Design review of a minibinder for Calmodulin-7

The binder covers a hydrophobic pocket in the C-terminal lobe of Calmodulin-7, a calcium-sensing protein. Methionine, phenylalanine and aliphatic side chains line this pocket, and glutamates surround it. The 67-residue binder has three helices: the first lies across the pocket, while the second and third reach its acidic rim.

Target sequence: MADQLTDDQISEFKEAFSLFDKDGDGCITTKELGTVMRSLGQNPTEAELQDMINEVDADGNGTIDFPEFLNLMARKMKDTDSEEELKEAFRVFDKDQNGFISAAELRHVMTNLGEKLTDEEVDEMIREADVDGDGQINYEEFVKVMMAK

Starting binder sequence: NERVDRELRRLSWVVTAVAAMGRGEDLLDDAERRLNELEPELGPDALARREHARLMRRVRRIRRAMQ

In silico complex, binder last:
Amino acid sequence: MADQLTDDQISEFKEAFSLFDKDGDGCITTKELGTVMRSLGQNPTEAELQDMINEVDADGNGTIDFPEFLNLMARKMKDTDSEEELKEAFRVFDKDQNGFISAAELRHVMTNLGEKLTDEEVDEMIREADVDGDGQINYEEFVKVMMAK
Amino acid sequence: NERVDRELRRLSWVVTAVAAMGRGEDLLDDAERRLNELEPELGPDALARREHARLMRRVRRIRRAMQ
């Protein structure tokens, strides 16, 4: 994870980390994590911050050292790359940019790709992704069907 | 088999997205792996076998186009 970061990125992260390592002991507080990340141009949600804290602060001591911080940043950067790919995929389907994929849009994409799906086959794909049953696929539903395990 | 049918439908979404984007080799690799893992579970269901074969052909076509 951290090995996917460039030397320039590591230096930038170290500089930002050092500004909040007031005692010079090589650690920042978990309360400071969000602030450090935002100083580096990241915008983690509160849920993301809590997940990161839970990962590195299993003992509950409230501190994060620099190697732990680097691993969190590398993971966040990798998650951002995956998110961008999924957003691009969603835009391919959501031609009208209304935030939803319809059966008509799916059929259009399949026709452009030279695939001859029946209306029933298209409807089955829609039903698989359509968690709330409204006949359209929002981004959250799209992510779930794309990342199903 | 309901689980097999759901997985095939989900894989159709992934393969279609990769084809439409013209990129996403990691997603394609994951889809191919999942298709291979699904093959022994298809059983005698002719529709599931046909759909699996169709998806495998689509994966191969996309991969060649990306080279």
């Amino acid at each position: 994870m951290a090995d996917q970061l460039t030397d320039d990125q590591i230096s930038e992260f170290k500089e930002a980390f050092s500004l909040f390592d007031k005692d010079g002991d090589g650690c920042i507080t978990t309360k400071e994590l969000g602030t450090v990340m935002r100083s580096l141009g990241q915008n983690p949600t509160e849920a993301e911050l809590q997940d990161m804290i839970n990962e590195v602060d299993a003992d509950g001591n409230g501190t994060i050292d620099f190697p732990e911080f680097l691993n969190l940043m590398a993971r966040k950067m990798k998650d951002t790359d995956s998110e961008e790919e999924l957003k691009e995929a969603f835009r391919v389907f959501d031609k009208d940019q209304n935030g939803f994929i319809s059966a008509a849009e799916l059929r259009h994409v399949m026709t452009n790709l030279g695939e001859k799906l029946t209306d029933e086959e298209v409807d089955e794909m829609i039903r698989e992704a359509d968690v709330d049953g409204d006949g359209q696929i929002n981004y959250e539903e799209f992510v779930k069907v794309m990342m199903a395990k | 088999n309901e689980r097999v049918d759901r997985e095939l439908r989900r894989l159709s979404w992934v393969v279609t997205a990769v084809a439409a984007m013209g990129r996403g080799e990691d997603l394609l690799d994951d889809a191919e792996r999942r298709l291979n893992e699904l093959e022994p579970e298809l059983g005698p269901d002719a529709l599931a076998r046909r759909e699996h074969a169709r998806l495998m052909r689509r994966v191969r076509r996309i991969r060649r186009a990306m080279q």

All structures here are predicted, and each binding outcome is computed from them rather than measured. Mutations always refer to the binder. Each mutant is compared with the parent sequence, the best design up to that point, which is initially the starting binder.

1. Arg6Lys + Arg58Asp ranks far lower than the parent sequence. In the parent, Arg6 on helix 1 rests against target Glu128, and Arg58 on helix 3 forms a salt bridge with target Glu115. The mutant cannot be placed reliably on the target, so its contacts are unknown. Lysine keeps its positive charge, whereas aspartate could repel Glu115, but the two effects are not separated.

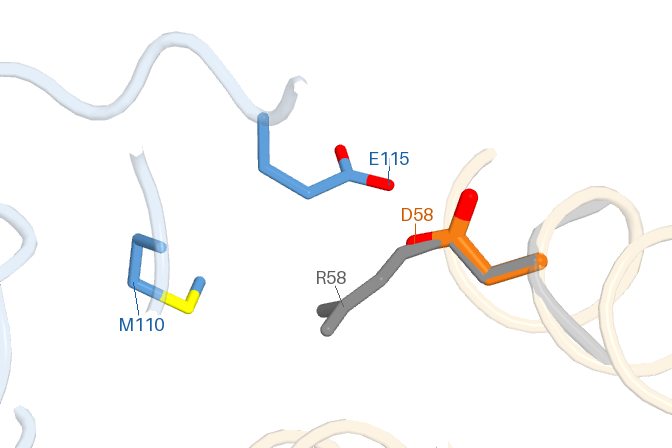
Arg58Asp overlaid on the parent's pose near target Met110 and Glu115, with the old side chain gray, the new one orange and target residues blue. In every panel, a dashed line is a polar contact in that particular model; only those that persist from model to model count as bonds in the text.

2. With Ala17Val + Arg61Lys, predicted binding is much weaker. Ala17 on helix 1 sits against target Phe93 and Met146, while Arg61 on helix 3 pairs with target Glu115. No dependable bound structure emerges. Both mutations look conservative, but branched valine may crowd a space suited to a methyl group, and lysine may not reproduce arginine's reach.

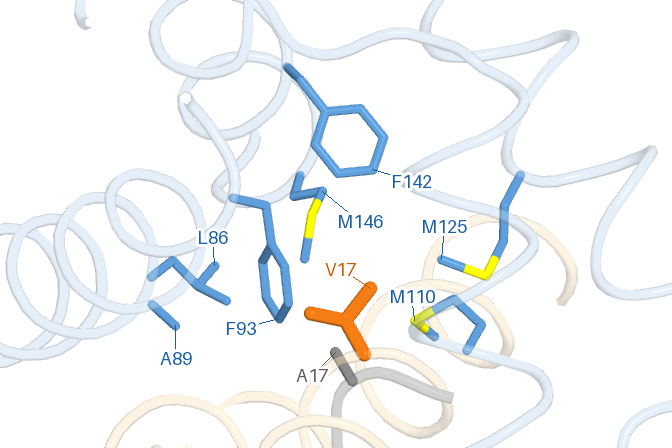
Ala17Val among target residues including Ala89, Phe93, Phe142 and Met146.

3. Predicted affinity falls sharply for Ala20Trp + Leu27Trp. In the parent, Ala20 near the end of helix 1 meets target Val92, and Leu27 on helix 2 lies along target Glu85. The mutant's placement is uncertain. An indole ring is far larger than either original side chain and may prevent the helices from seating closely.

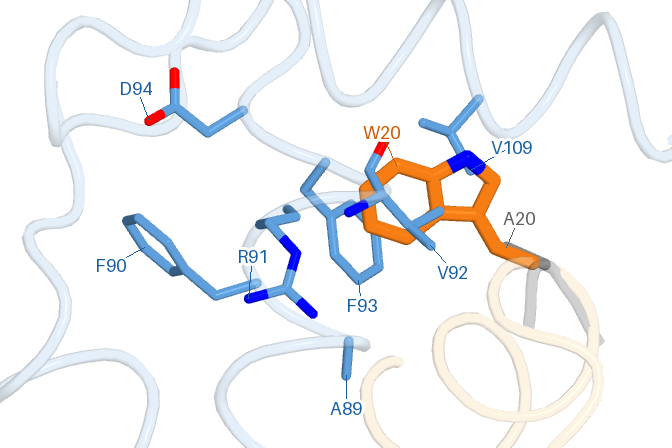
Ala20Trp overlaid on the parent's pose, with target Ala89, Val92, Phe93 and Val109 among its neighbours.

4. Ala19Ile + Leu27Ala greatly reduces predicted binding. Ala19 on helix 1 originally touches target Leu113, and Leu27 contacts target Glu85. Isoleucine adds bulk at one site while alanine removes it at the other, so crowding and lost packing are both plausible. Without a trustworthy model of the complex, neither can be confirmed.

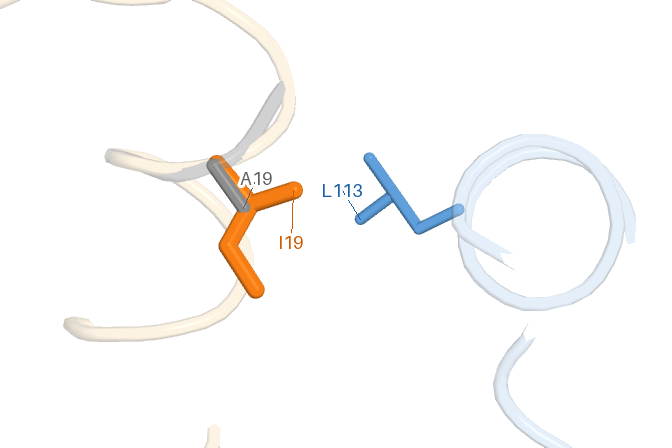
Ala19Ile beside target Leu113, superimposed on the parent's pose.

5. The Asp5Tyr + Ser12Ala mutant ranks much lower. Both positions are on helix 1, where Asp5 has no consistent target partner and Ser12 lies against target Met125. The binding mode becomes unclear. Losing the serine hydroxyl, or an aspartate that suits the start of a helix, might matter, but the parent's contacts do not explain so large a drop.

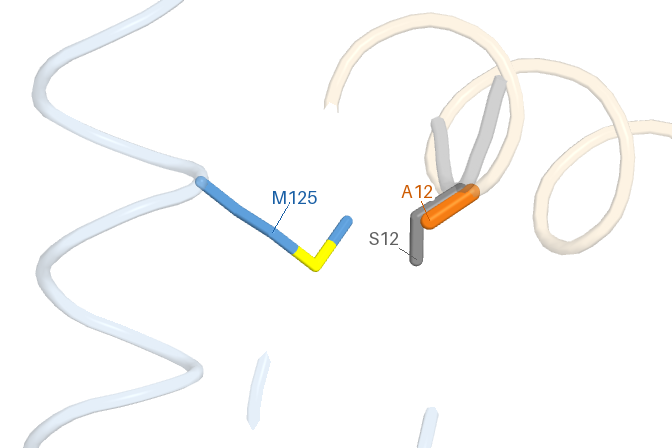
Ser12Ala beside target Met125, superimposed on the parent's pose.

6. For Arg10Ala + Ser12Asn, predicted binding is far weaker. Arg10 on helix 1 forms a salt bridge with target Glu128 and lies against target Val145 and Ala148. Alanine offers neither that charge nor that length, and asparagine brings a larger polar group toward target Met125. Either could contribute, although the mutant has no reliable pose to inspect.

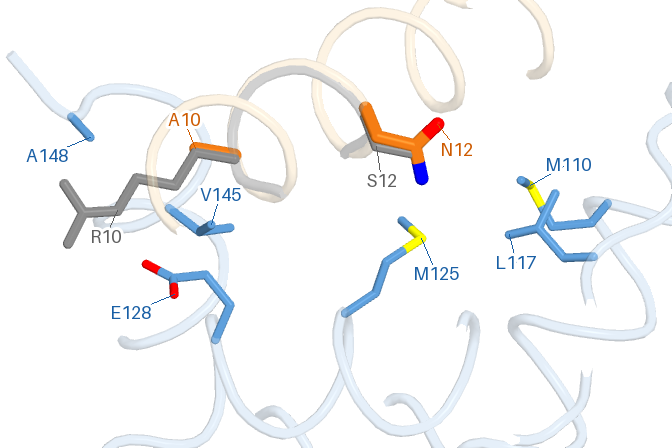
Arg10Ala + Ser12Asn overlaid on the parent's pose, near target Met125, Glu128, Val145 and Ala148.

7. Trp13Ile + Arg23Val makes predicted affinity fall steeply. Trp13 on helix 1 fills the pocket, contacting target Phe93, Ile101, Leu106, Met125, Ile126, Ala129, Ile137, Phe142 and Val145, and hydrogen bonding to the Met125 backbone. Arg23, in the following loop, pairs with target Glu88. The mutant is not convincingly docked. Isoleucine probably underfills the pocket and lacks the side-chain hydrogen bond, while valine cannot form a salt bridge.

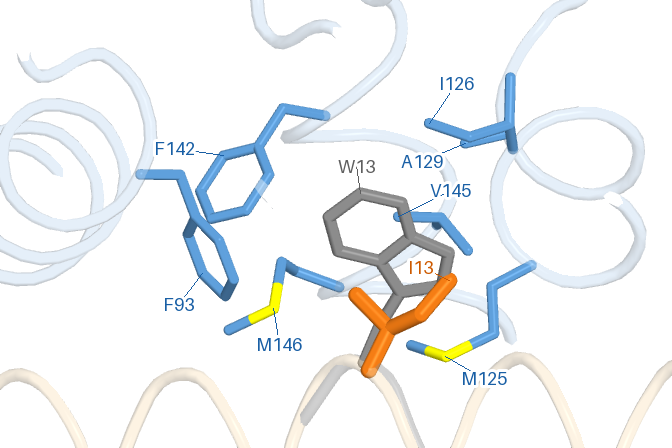
Trp13Ile on the parent's pose, among target residues including Phe93, Met125, Phe142 and Val145.

8. Predicted binding is strongly reduced by Gly24Asp + Arg54Met. Loop residue Gly24 only grazes target Glu85, while Arg54 on helix 3 forms a salt bridge with target Glu121. The new contacts cannot be determined. Both mutations make the binder more negative against an acidic surface, and replacing glycine may also strain the turn.

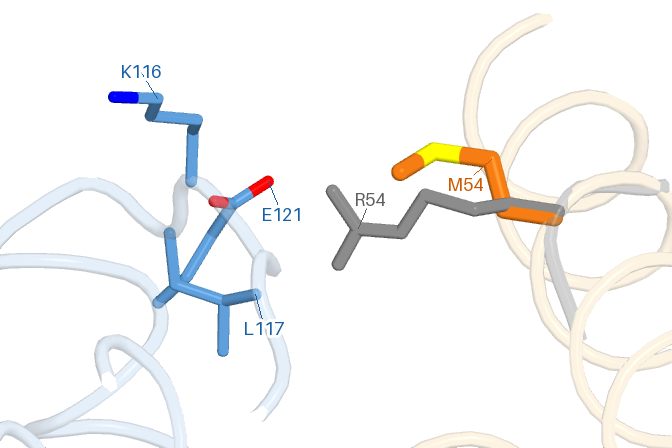
Arg54Met overlaid on the parent's pose near target Lys116, Leu117 and Glu121.

9. Arg23Met + Arg54Asp ranks far below the parent sequence. The two arginines pair with target Glu88 and Glu121 respectively, on different parts of the rim. Methionine removes one charge and aspartate reverses the other. Weaker electrostatic attraction is a reasonable inference, though the prediction yields no credible bound arrangement.

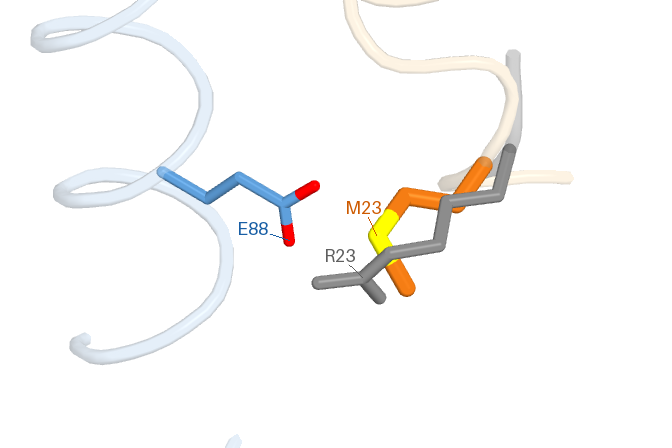
Arg23Met beside target Glu88, superimposed on the parent's pose.

10. With Trp13Lys + Gly24Asn, predicted affinity falls a long way. The indole that fills the pocket gives way to a flexible, charged chain, and the loop glycine near target Glu85 gains a side chain. The mutant's position is unresolved. Burying lysine among hydrophobic residues should be costly, although the loop mutation may share responsibility.

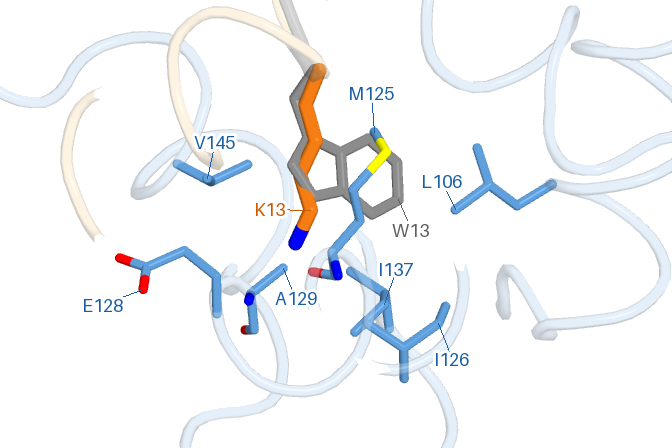
Trp13Lys on the parent's pose, among target residues including Leu106, Met125, Glu128 and Ile137.

11. Trp13Glu + Arg34Trp gives much weaker predicted binding. In the parent, Trp13 occupies the pocket, while Arg34 on helix 2 only brushes target Met146 and Ala148. No well-defined complex is obtained. Glutamate is a poor chemical match for a nonpolar cavity with an acidic edge, and a tryptophan added at the periphery apparently cannot compensate.

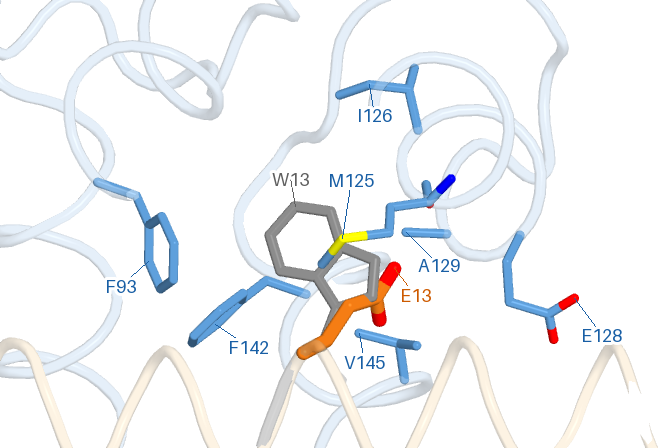
Trp13Glu on the parent's pose, among target residues including Phe93, Met125, Glu128 and Phe142.

12. Predicted binding is greatly reduced for Ala17Glu + Arg54Glu. In the parent's arrangement, one new carboxylate would replace the methyl group facing target Phe93 and Met146, and the other would replace the positive partner of target Glu121. Charge burial and repulsion are likely penalties, but the mutant's own geometry remains uncertain.

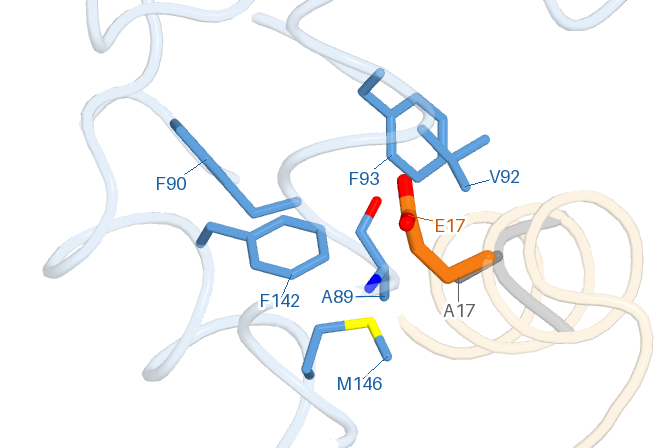
Ala17Glu overlaid on the parent's pose near target Ala89, Val92, Phe93 and Met146.

13. Predicted binding is improved for Asp26Glu + Leu27Met, which becomes the parent sequence. On helix 2, position 26 has no lasting target contact with either side chain. Met27 lies against target Glu85 as leucine did, and binder Arg23 gains a salt bridge with that same glutamate. Flexible methionine may make room for this pairing, and glutamate may favor the helix more than aspartate, but neither mutation is tested alone.

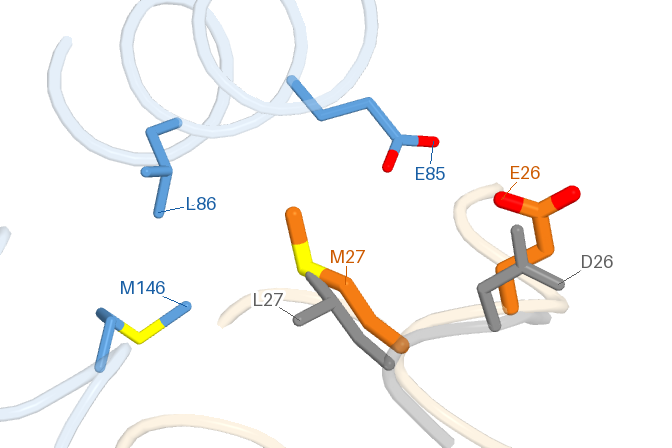
Asp26Glu + Leu27Met with target Glu85, Leu86 and Met146.

14. Pro44Asp + Arg58Met ranks higher and is carried forward alongside Asp26Glu + Leu27Met. Loop position 44 has no regular target partner before or after. Met58 still rests against target Glu115 but gives up the salt bridge. Binder Arg54 switches from target Glu121 to Glu115 and meets target Leu117, while binder Arg50 takes over Glu121. Binder Glu51 no longer sits close to the like charge of Glu121. This rearrangement of helix 3 charges may outweigh the lost bridge, though Asp44 could also contribute.

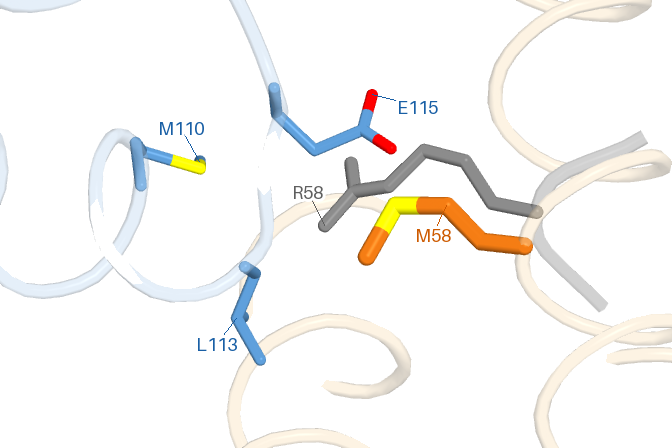
Arg58Met with target Met110, Leu113 and Glu115.

15. Ser12Leu + Thr16Met ranks far lower than the updated parent sequence. Leu12 keeps serine's contact with target Met125 and adds target Met110. One helical turn along, Met16 retains target Met110 but exchanges target Phe93 for Leu106 and Val109. Binder Arg6 loses its hold on target Glu128, even as binder Arg9 gains a salt bridge with target Glu124 and binder Arg10 hydrogen bonds to the target Ala148 backbone. The larger side chains may shift helix 1, so added contacts need not mean a better fit.

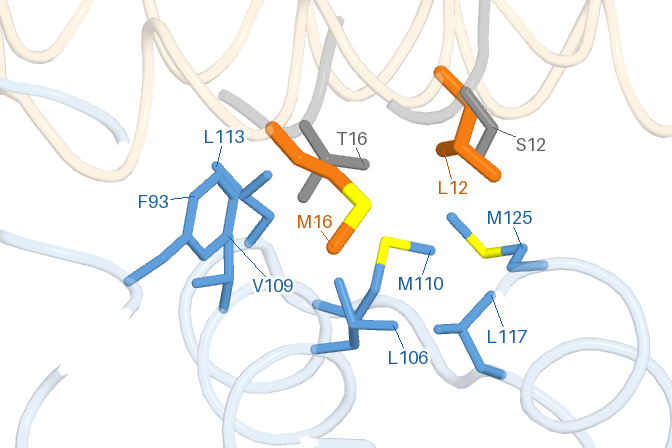
Ser12Leu + Thr16Met among target residues including Phe93, Leu106, Val109, Met110 and Met125.

16. Predicted affinity falls sharply with Met27Lys + Met58Arg. Lys27 only skims target Ser82 and Glu85, losing methionine's packing despite its complementary charge. Arg58 regains its bridge to target Glu115, but binder Arg54 pairs with target Glu121 again and binder Glu51 returns close to that acid. Binder Arg6 and Arg10 also lose their bridges to target Glu128. The restored ion pair seems to be outweighed by these other changes.

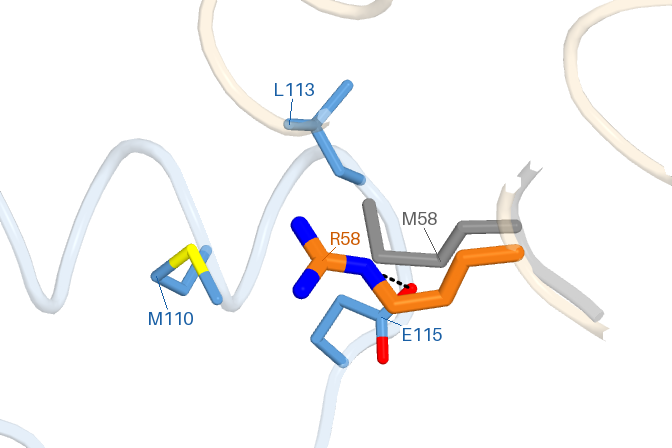
Met58Arg with target Met110, Leu113 and Glu115.

17. For Arg9Met + Met27His, predicted binding is weaker. Met9 on helix 1 preserves arginine's packing against target Glu124 and Glu128 but cannot keep the salt bridge with Glu128. His27 makes only glancing contact with target Glu85, where methionine lay against it. Either the missing charge or the looser packing could account for the decline.

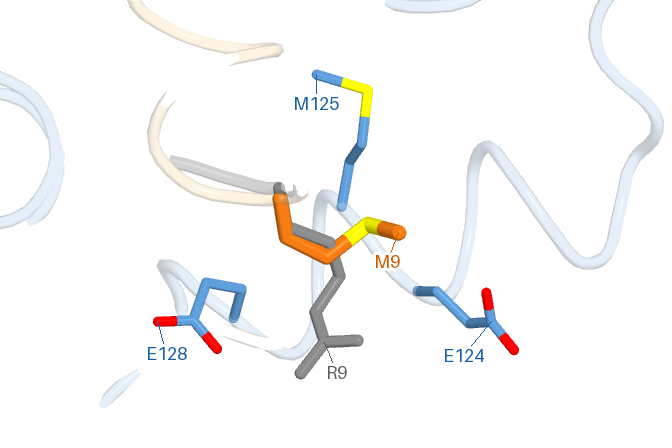
Arg9Met with target Glu124, Met125 and Glu128.

18. Arg50Asn + Arg54Glu leaves predicted binding much reduced. Asn50 loses the bridge to target Glu121 and finds no stable replacement. Glu54 gives up arginine's contact with target Leu117 and puts a negative charge beside its former partner, target Glu115. Binder Arg9 gains a bridge to target Glu124, apparently too little to offset the lost attraction and new repulsion on helix 3.

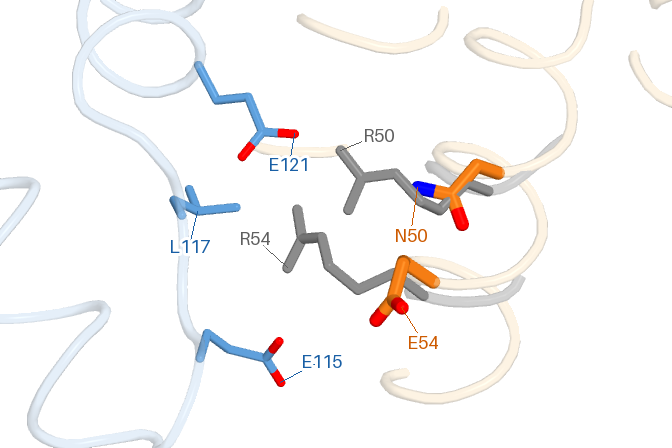
Arg50Asn + Arg54Glu with target Glu115, Leu117 and Glu121.

19. The Ser12Val + Val14Ile mutant ranks much lower. Both helix 1 positions keep their partners, target Met125 and Met146 respectively, so their direct contacts do not explain the result. Elsewhere, binder Trp13 loses target Ile126, and binder Arg6 no longer lies against target Glu128. Binder Arg54 leaves target Leu117 and pairs with target Glu121, which binder Glu51 again approaches. The added bulk may disturb how the whole binder sits.

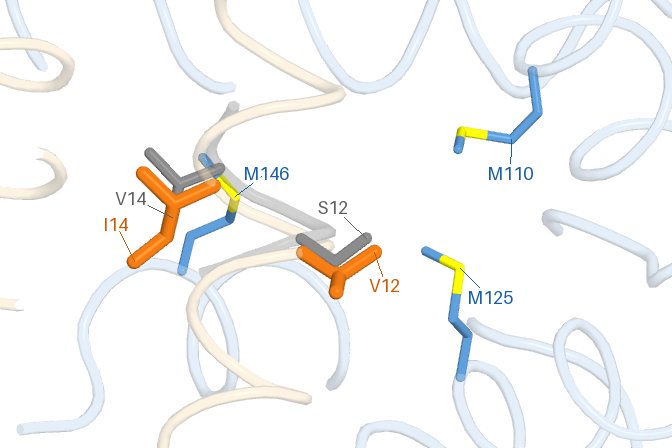
Ser12Val + Val14Ile with target Met110, Met125 and Met146.

The best design overall is mutant 14, which carries Asp26Glu + Leu27Met + Pro44Asp + Arg58Met. It ranks far higher than the starting binder, and its interface is predicted with confidence.

Final binder sequence: NERVDRELRRLSWVVTAVAAMGRGEEMLDDAERRLNELEPELGDDALARREHARLMRMVRRIRRAMQ

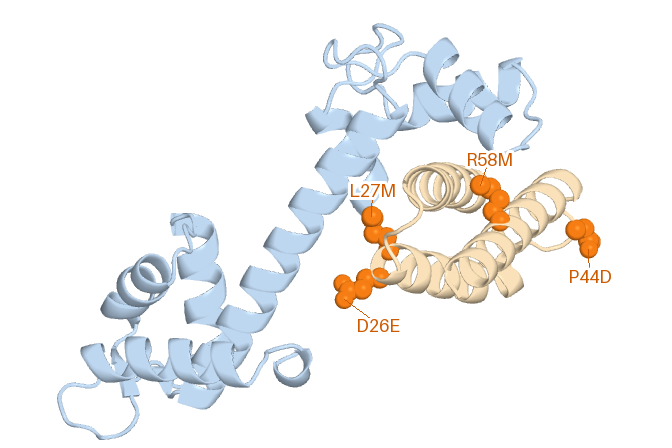
The whole final complex, with the target pale blue, the binder pale orange and side chains that differ from the start shown as orange spheres.

Against this target, the predictions favor a helix with a large aromatic anchor and compact neighbours, though the paired mutations make each positional preference an inference. Binder Trp13 fills the pocket and hydrogen bonds to the target Met125 backbone. Around it, binder Ser12, Val14, Thr16, Ala17, Ala19 and Ala20 appear best left at their present size. Every mutant that enlarges one of them ranks far lower, as does the one with alanine at position 12.

At the rim, the predictions favor well-placed binder arginines: Arg6, Arg9 and Arg10 for target Glu128, Arg23 for target Glu85 and Glu88, Arg50 for target Glu121, and Arg54 and Arg61 for target Glu115. More positive charge is not always preferred, since methionines at binder positions 27 and 58 rank well above lysine and arginine there. The changes to avoid are replacing the tryptophan, crowding its neighbours, putting charge into the pocket, and facing the target's glutamates with acidic side chains.